# Reviewing an antibody interface on a Herbidospora ATPase

The surface covered by this antibody Fv centres on a helical stretch rich in charged side chains, bordered by aromatic residues and short loops. It belongs to an ATPase from Herbidospora, and the sequence may represent only one domain. All structures and binding changes described here came from computation, not experiment.

Target: MAFPDRIERTVHIGRPQEQVWAAITTAEGLGTWFGEAAEGEVKVGGTVELSWQSGDTARLRVERLDPQSVFAYSWHIYGLPESDPRRTYVEFTLTPDAEGTSLTVVETGFAQLDHDEHAKAFDGNTRGWKHELDELVAYVHG

Starting antibody: VH: EVQLVESGGGVVQPGRSLRLSCAASGFTFEVHSMHWVRQAPGRGLEWVAVIKRVNNRTHYVDSVKGRFTISRDNSKNTLYLQMNSLRAEDTAVYFCASDSSGFDPGIDYWGQGTLVTVSS VL: DIQMTQSPSSLSASVGDRVTITCRASQSVNLYLNWYQQKPGKAPNLLIFAIRYLQSGVPSRFSGSGSGTEFTLTISSLQPEDFAAYYCLQDYSYPYTFGQGTRLEIK

Residues are numbered sequentially along each chain, not by an antibody convention. The starting design served as the first lead.

## Light-chain Leu33→Ile and Tyr53→Leu

Light-chain Leu33 only grazed target Arg127, whereas light-chain Tyr53 lay against target Lys120 and Asp123, hydrogen-bonding to Asp123 and the backbone of Ala119 and Lys120. The candidate was predicted to bind far worse. It could not be placed reliably on the target. Leucine lacks tyrosine's ring and hydroxyl, a plausible cause, although the substitutions were not separated.

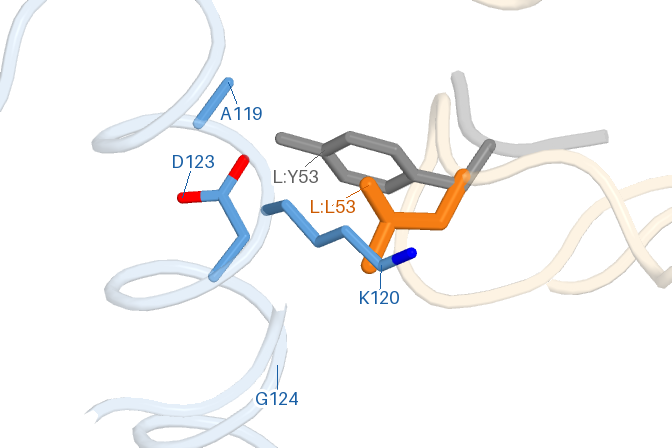
Light-chain Tyr53→Leu near target Ala119, Lys120 and Asp123, with the old side chain gray, the new one orange and target residues blue. In every panel, a dashed line is a polar contact in that particular model; some don't hold up in repeat predictions, and the text doesn't count them.

## Heavy-chain Arg53→Met and Gly102→Asp

Heavy-chain Arg53 formed salt bridges with target Glu132 and Glu135 and hydrogen bonds to the target backbone from Thr32 to Phe34. The backbone of heavy-chain Gly102 also bonded to Glu132. Predicted binding was much weaker, with no dependable bound structure. Removing a positive charge and adding a negative one probably suited this acidic patch poorly.

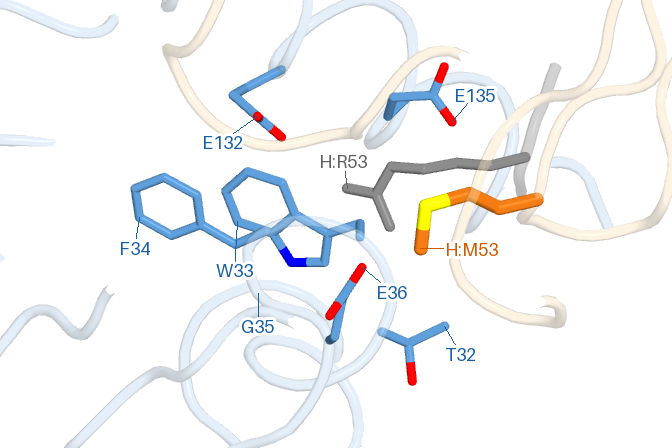
Heavy-chain Arg53→Met beside target Thr32, Trp33, Phe34, Glu132 and Glu135.

## Heavy-chain Arg53→Lys and Phe103→Met

Heavy-chain Arg53 linked the target's backbone and glutamates, while heavy-chain Phe103 filled a pocket formed by target Phe34, Trp75, Asn125, Gly128, Trp129 and Glu132. This pair underperformed badly in silico and left the binding geometry uncertain. Charge and hydrophobicity were preserved, suggesting that arginine's branched hydrogen-bonding group, phenylalanine's flat ring, or both mattered.

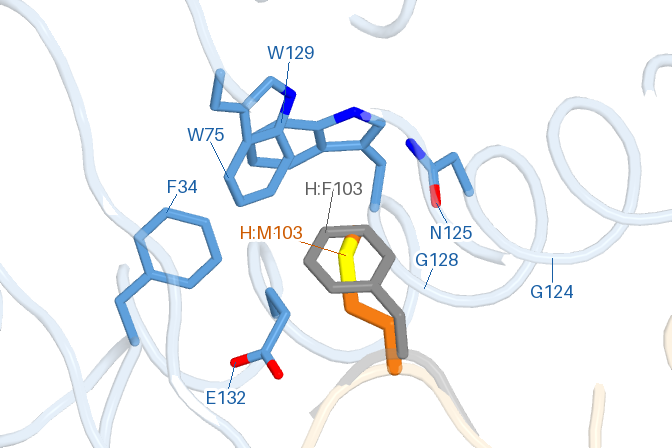
Heavy-chain Phe103→Met with target Phe34, Trp75, Asn125 and Trp129.

## Heavy-chain Phe27→Ile and light-chain Tyr32→Lys

Heavy-chain Phe27 brushed target Gln53. Light-chain Tyr32 rested against target Arg127 and Lys130 and hydrogen-bonded to the backbone of Thr126. The candidate came out far behind in the prediction, and no trustworthy complex emerged. Lysine may have been repelled by its basic neighbours, though losing Phe27 could also have disturbed the heavy-chain loop.

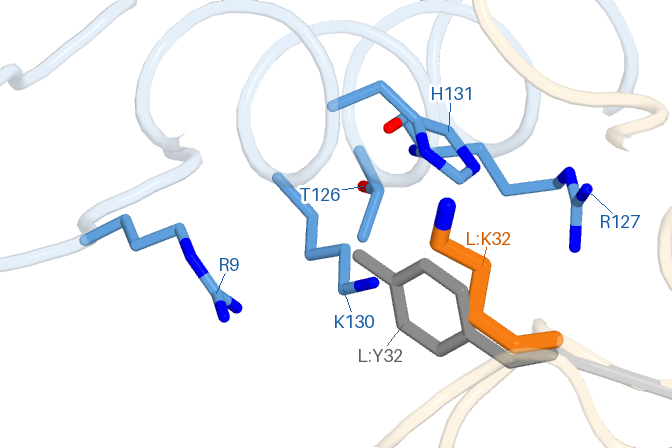
Light-chain Tyr32→Lys, overlaid on the earlier design's pose, near target Thr126, Arg127 and Lys130.

## Heavy-chain His32→Ile and light-chain Asn30→Asp

Heavy-chain His32 hydrogen-bonded to target Gln53, and light-chain Asn30 had no consistent partner. Together the substitutions were predicted to strengthen binding, and this candidate became the current lead.

Ile32 leaned against Gln53, while Asp30 lightly touched target Arg9 and Thr126. Light-chain Tyr32 gained a bond to the target Arg127 backbone, but heavy-chain Arg53 lost its bridge to Glu132 and light-chain Tyr53 its bond to Lys120. An acid near Arg9 may have helped, but these mixed changes offered no clear explanation.

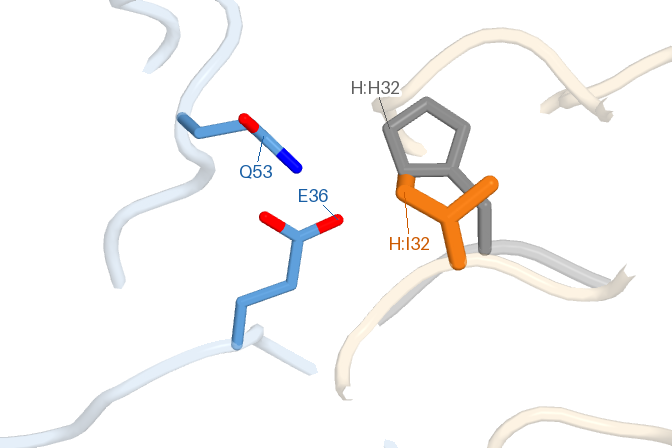
Heavy-chain His32→Ile near target Glu36 and Gln53.

## Heavy-chain Gly102→Met and light-chain Tyr94→Leu

In the current lead, heavy-chain Gly102 skimmed target Glu36, Trp52 and Glu132, and light-chain Tyr94 made no lasting contact. Predicted binding was weaker. Met102 reached target Trp52 and Asp56, Leu94 stayed unengaged, and heavy-chain salt bridges to the target's glutamates were reshuffled. Both replacements of Gly102 appeared in losing pairs, so the loop may need glycine's small size or flexibility.

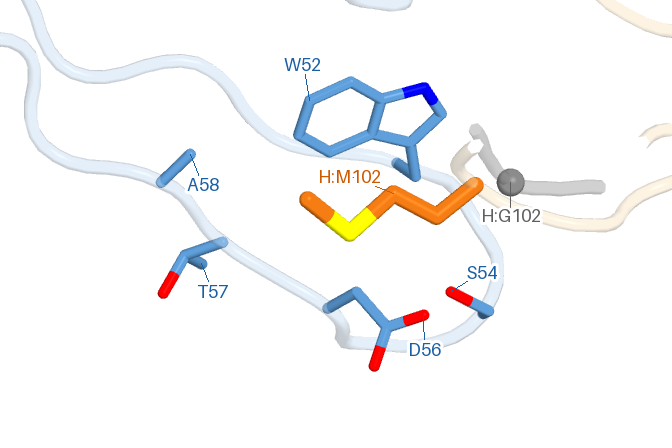
Heavy-chain Gly102→Met beside target Trp52 and Asp56.

## Heavy-chain Lys52→Tyr and Arg53→Asn

Both original heavy-chain residues formed salt bridges with target Glu135, and Arg53 also bonded to the backbone of target Thr32 and Trp33. The candidate fell well behind the current lead in the prediction. Tyr52 settled against target Ala138, and Asn53 scarcely reached Thr32 or Glu135. Neutral side chains apparently could not replace the charge pairing or arginine's backbone bonds.

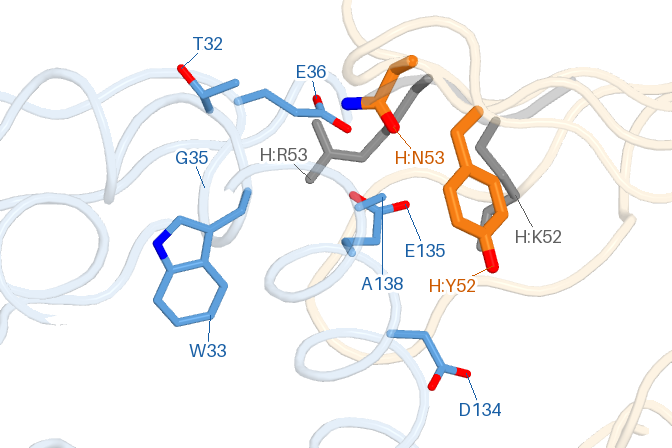
Heavy-chain Lys52→Tyr and Arg53→Asn with target Thr32, Trp33, Glu135 and Ala138.

## Heavy-chain Phe103→Gln and light-chain Tyr92→Phe

Heavy-chain Phe103 contacted target Trp75 in the current lead, while light-chain Tyr92 lay along target Lys130 and bonded to it through its own backbone. This candidate underperformed in silico. Phe92 kept both interactions, but Gln103 left Trp75 for target Asp56 and Tyr78. Neighbouring loop residues gained hydrogen bonds, which seemingly did not offset the lost aromatic contact.

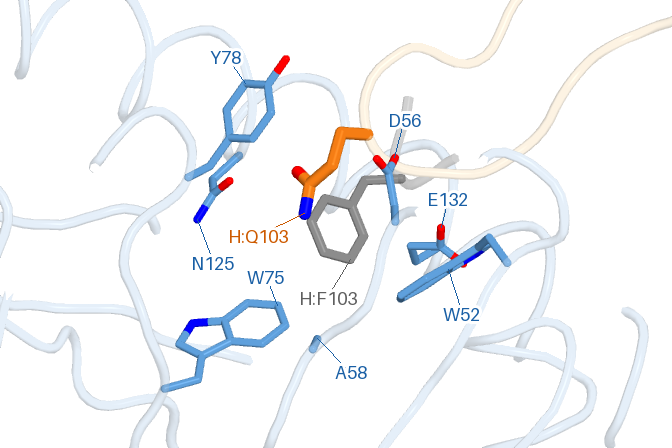
Heavy-chain Phe103→Gln near target Asp56, Trp75 and Tyr78.

## Heavy-chain Ser101→Tyr and light-chain Tyr92→Phe

Heavy-chain Ser101 sat against target Ser54, hydrogen-bonding to its backbone and to Glu36. Light-chain Tyr92 again started out against target Lys130. The pair was predicted to weaken binding sharply. Phe92 preserved its contacts, and light-chain Asp30 gained a salt bridge with target Arg9, but Tyr101 found no stable partner. Its ring was probably too bulky for serine's polar niche.

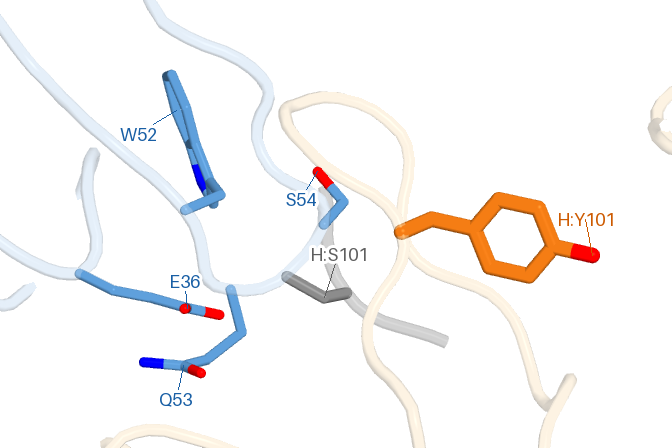
Heavy-chain Ser101→Tyr with target Glu36, Gln53 and Ser54.

## Heavy-chain Phe103→Tyr and light-chain Arg52→Leu

Heavy-chain Phe103 touched target Trp75, and light-chain Arg52 formed a salt bridge with target Asp123. The candidate was predicted to bind much worse. Tyr103 moved to target Asp56, Thr57 and Tyr78, as if the Trp75 site disfavoured a polar tip. Leu52 made no sustained contact, and light-chain Tyr53 also released Asp123. Either disruption could have driven the decline.

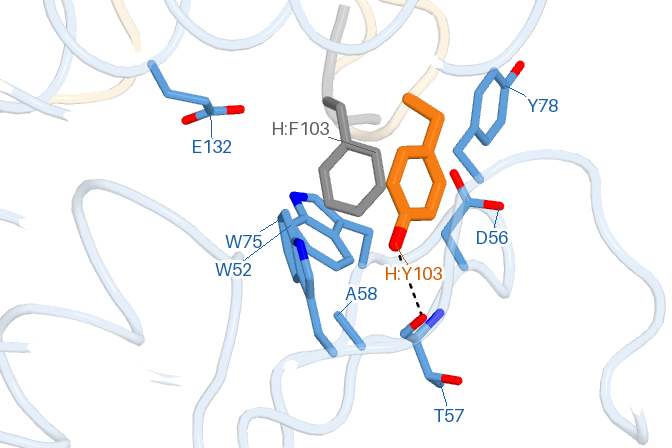
Heavy-chain Phe103→Tyr near target Asp56, Thr57, Trp75 and Tyr78.

## Heavy-chain Gly106→Tyr and light-chain Asp91→Glu

Heavy-chain Gly106 had no regular target contact, while light-chain Asp91 formed a salt bridge with target Arg127. The candidate outperformed the current lead in silico and replaced it. Both new side chains only grazed Arg127, and heavy-chain Arg53 gained a bond to the backbone of target Gly35. With the salt bridge gone, the local contacts did not explain the gain; a change in loop shape was one possibility.

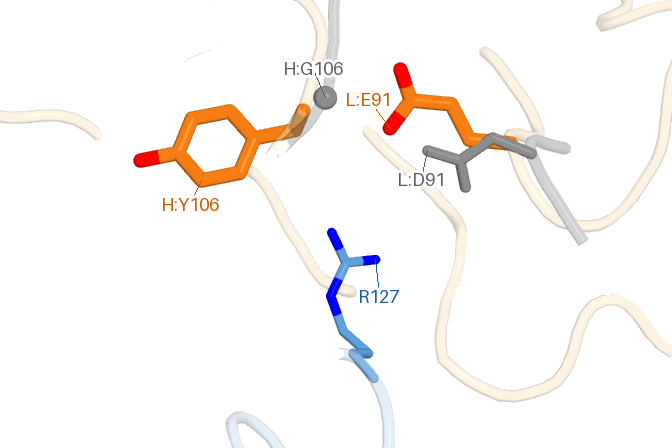
Light-chain Asp91→Glu and heavy-chain Gly106→Tyr beside target Arg127.

## Heavy-chain Ser101→Arg and Phe103→Leu

In the new lead, heavy-chain Ser101 hydrogen-bonded to target Glu36 and the backbone of Gln53 and Ser54, and heavy-chain Phe103 again occupied the full pocket around target Trp75. Predicted binding was far weaker. Arg101 lay against Gln53 and Ser54 without those bonds, and Leu103 contacted only target Trp52. As with earlier replacements at these positions, a poorer fit seemed likely at both sites.

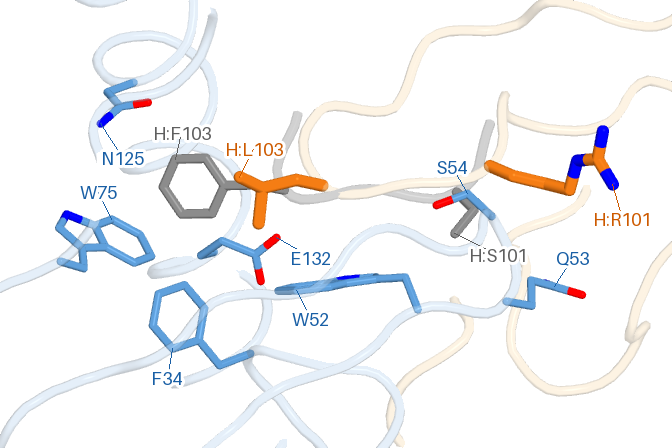
Heavy-chain Phe103→Leu and Ser101→Arg with target Phe34, Trp52, Gln53, Ser54 and Trp75.

## Heavy-chain Val31→His and light-chain Tyr32→Phe

Heavy-chain Val31 rested against target Glu36. Light-chain Tyr32 lay across target Arg127 and Lys130, bonding to the Arg127 backbone. This candidate came out ahead in the prediction and became the current lead.

His31 kept the Glu36 contact, and Phe32 gave up the hydrogen bond but extended its contact to target His131. Heavy-chain Arg53 switched a backbone bond from target Gly35 to Phe34. Alongside the lysine result, this suggested that light-chain position 32 needed a ring more than a hydroxyl, though His31 may have contributed.

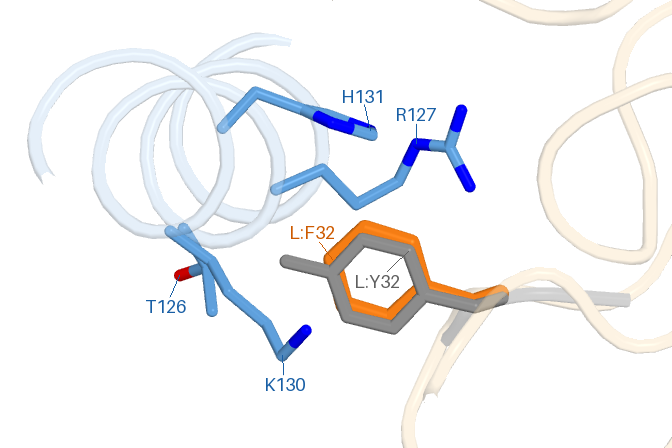
Light-chain Tyr32→Phe with target Arg127, Lys130 and His131.

## Heavy-chain Val54→Phe and Pro105→Asn

Heavy-chain Val54 nestled against target Glu135, Ala138 and Tyr139, while heavy-chain Pro105 lay on target His131 and bonded to it through the backbone. The substitutions were predicted to weaken binding. Phe54 added target Trp33, Asn105 added a backbone bond to Arg127, and Glu135 gained salt bridges. However, the close fit against His131 and heavy-chain Arg53's bond to target Phe34 disappeared. Those losses, or the loss of proline's rigidity, may have outweighed the additions.

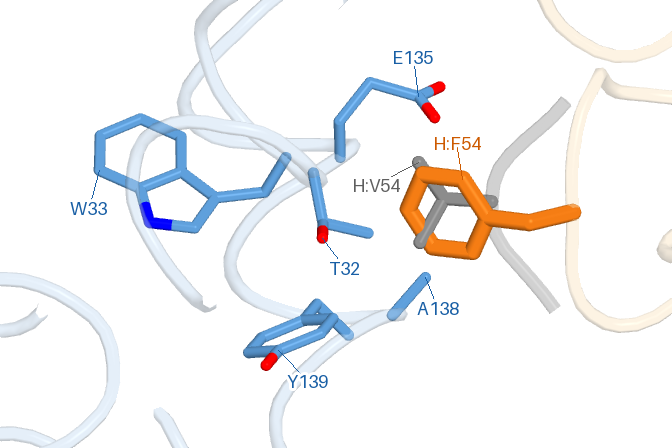
Heavy-chain Val54→Phe near target Trp33, Glu135, Ala138 and Tyr139.

## What this target wants

The best design carried heavy-chain Val31→His, His32→Ile and Gly106→Tyr with light-chain Asn30→Asp, Tyr32→Phe and Asp91→Glu. It was predicted to bind far better than the start, with a confidently modelled interface.

Final antibody: VH: EVQLVESGGGVVQPGRSLRLSCAASGFTFEHISMHWVRQAPGRGLEWVAVIKRVNNRTHYVDSVKGRFTISRDNSKNTLYLQMNSLRAEDTAVYFCASDSSGFDPYIDYWGQGTLVTVSS VL: DIQMTQSPSSLSASVGDRVTITCRASQSVDLFLNWYQQKPGKAPNLLIFAIRYLQSGVPSRFSGSGSGTEFTLTISSLQPEDFAAYYCLQEYSYPYTFGQGTRLEIK

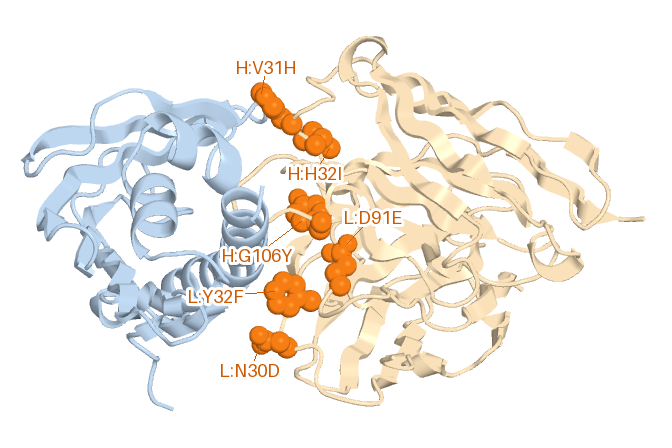
The final complex, with the target pale blue, the antibody pale orange and side chains differing from the start as orange spheres.

Every substitution was tested in a pair, so single-residue preferences remain inferences. On the heavy chain, the predictions favoured positive Lys52 and Arg53 facing target Glu132, Asp134 and Glu135, with arginine also bonding to the target backbone from Thr32 to Phe34. They favoured small, polar Ser101 by target Glu36, flexible Gly102, Phe103 in the aromatic pocket, and Pro105 against target His131. Heavy-chain Asp104 paired with target Arg127 in the final model but was never varied.

On the light chain, the predictions favoured an aromatic ring at position 32 across target Arg127, Lys130 and His131, with Arg52 and Tyr53 holding target Asp123. They argued against replacing heavy-chain Arg53 or Phe103 even conservatively, enlarging heavy-chain positions 101 and 102, or placing a positive charge at light-chain position 32.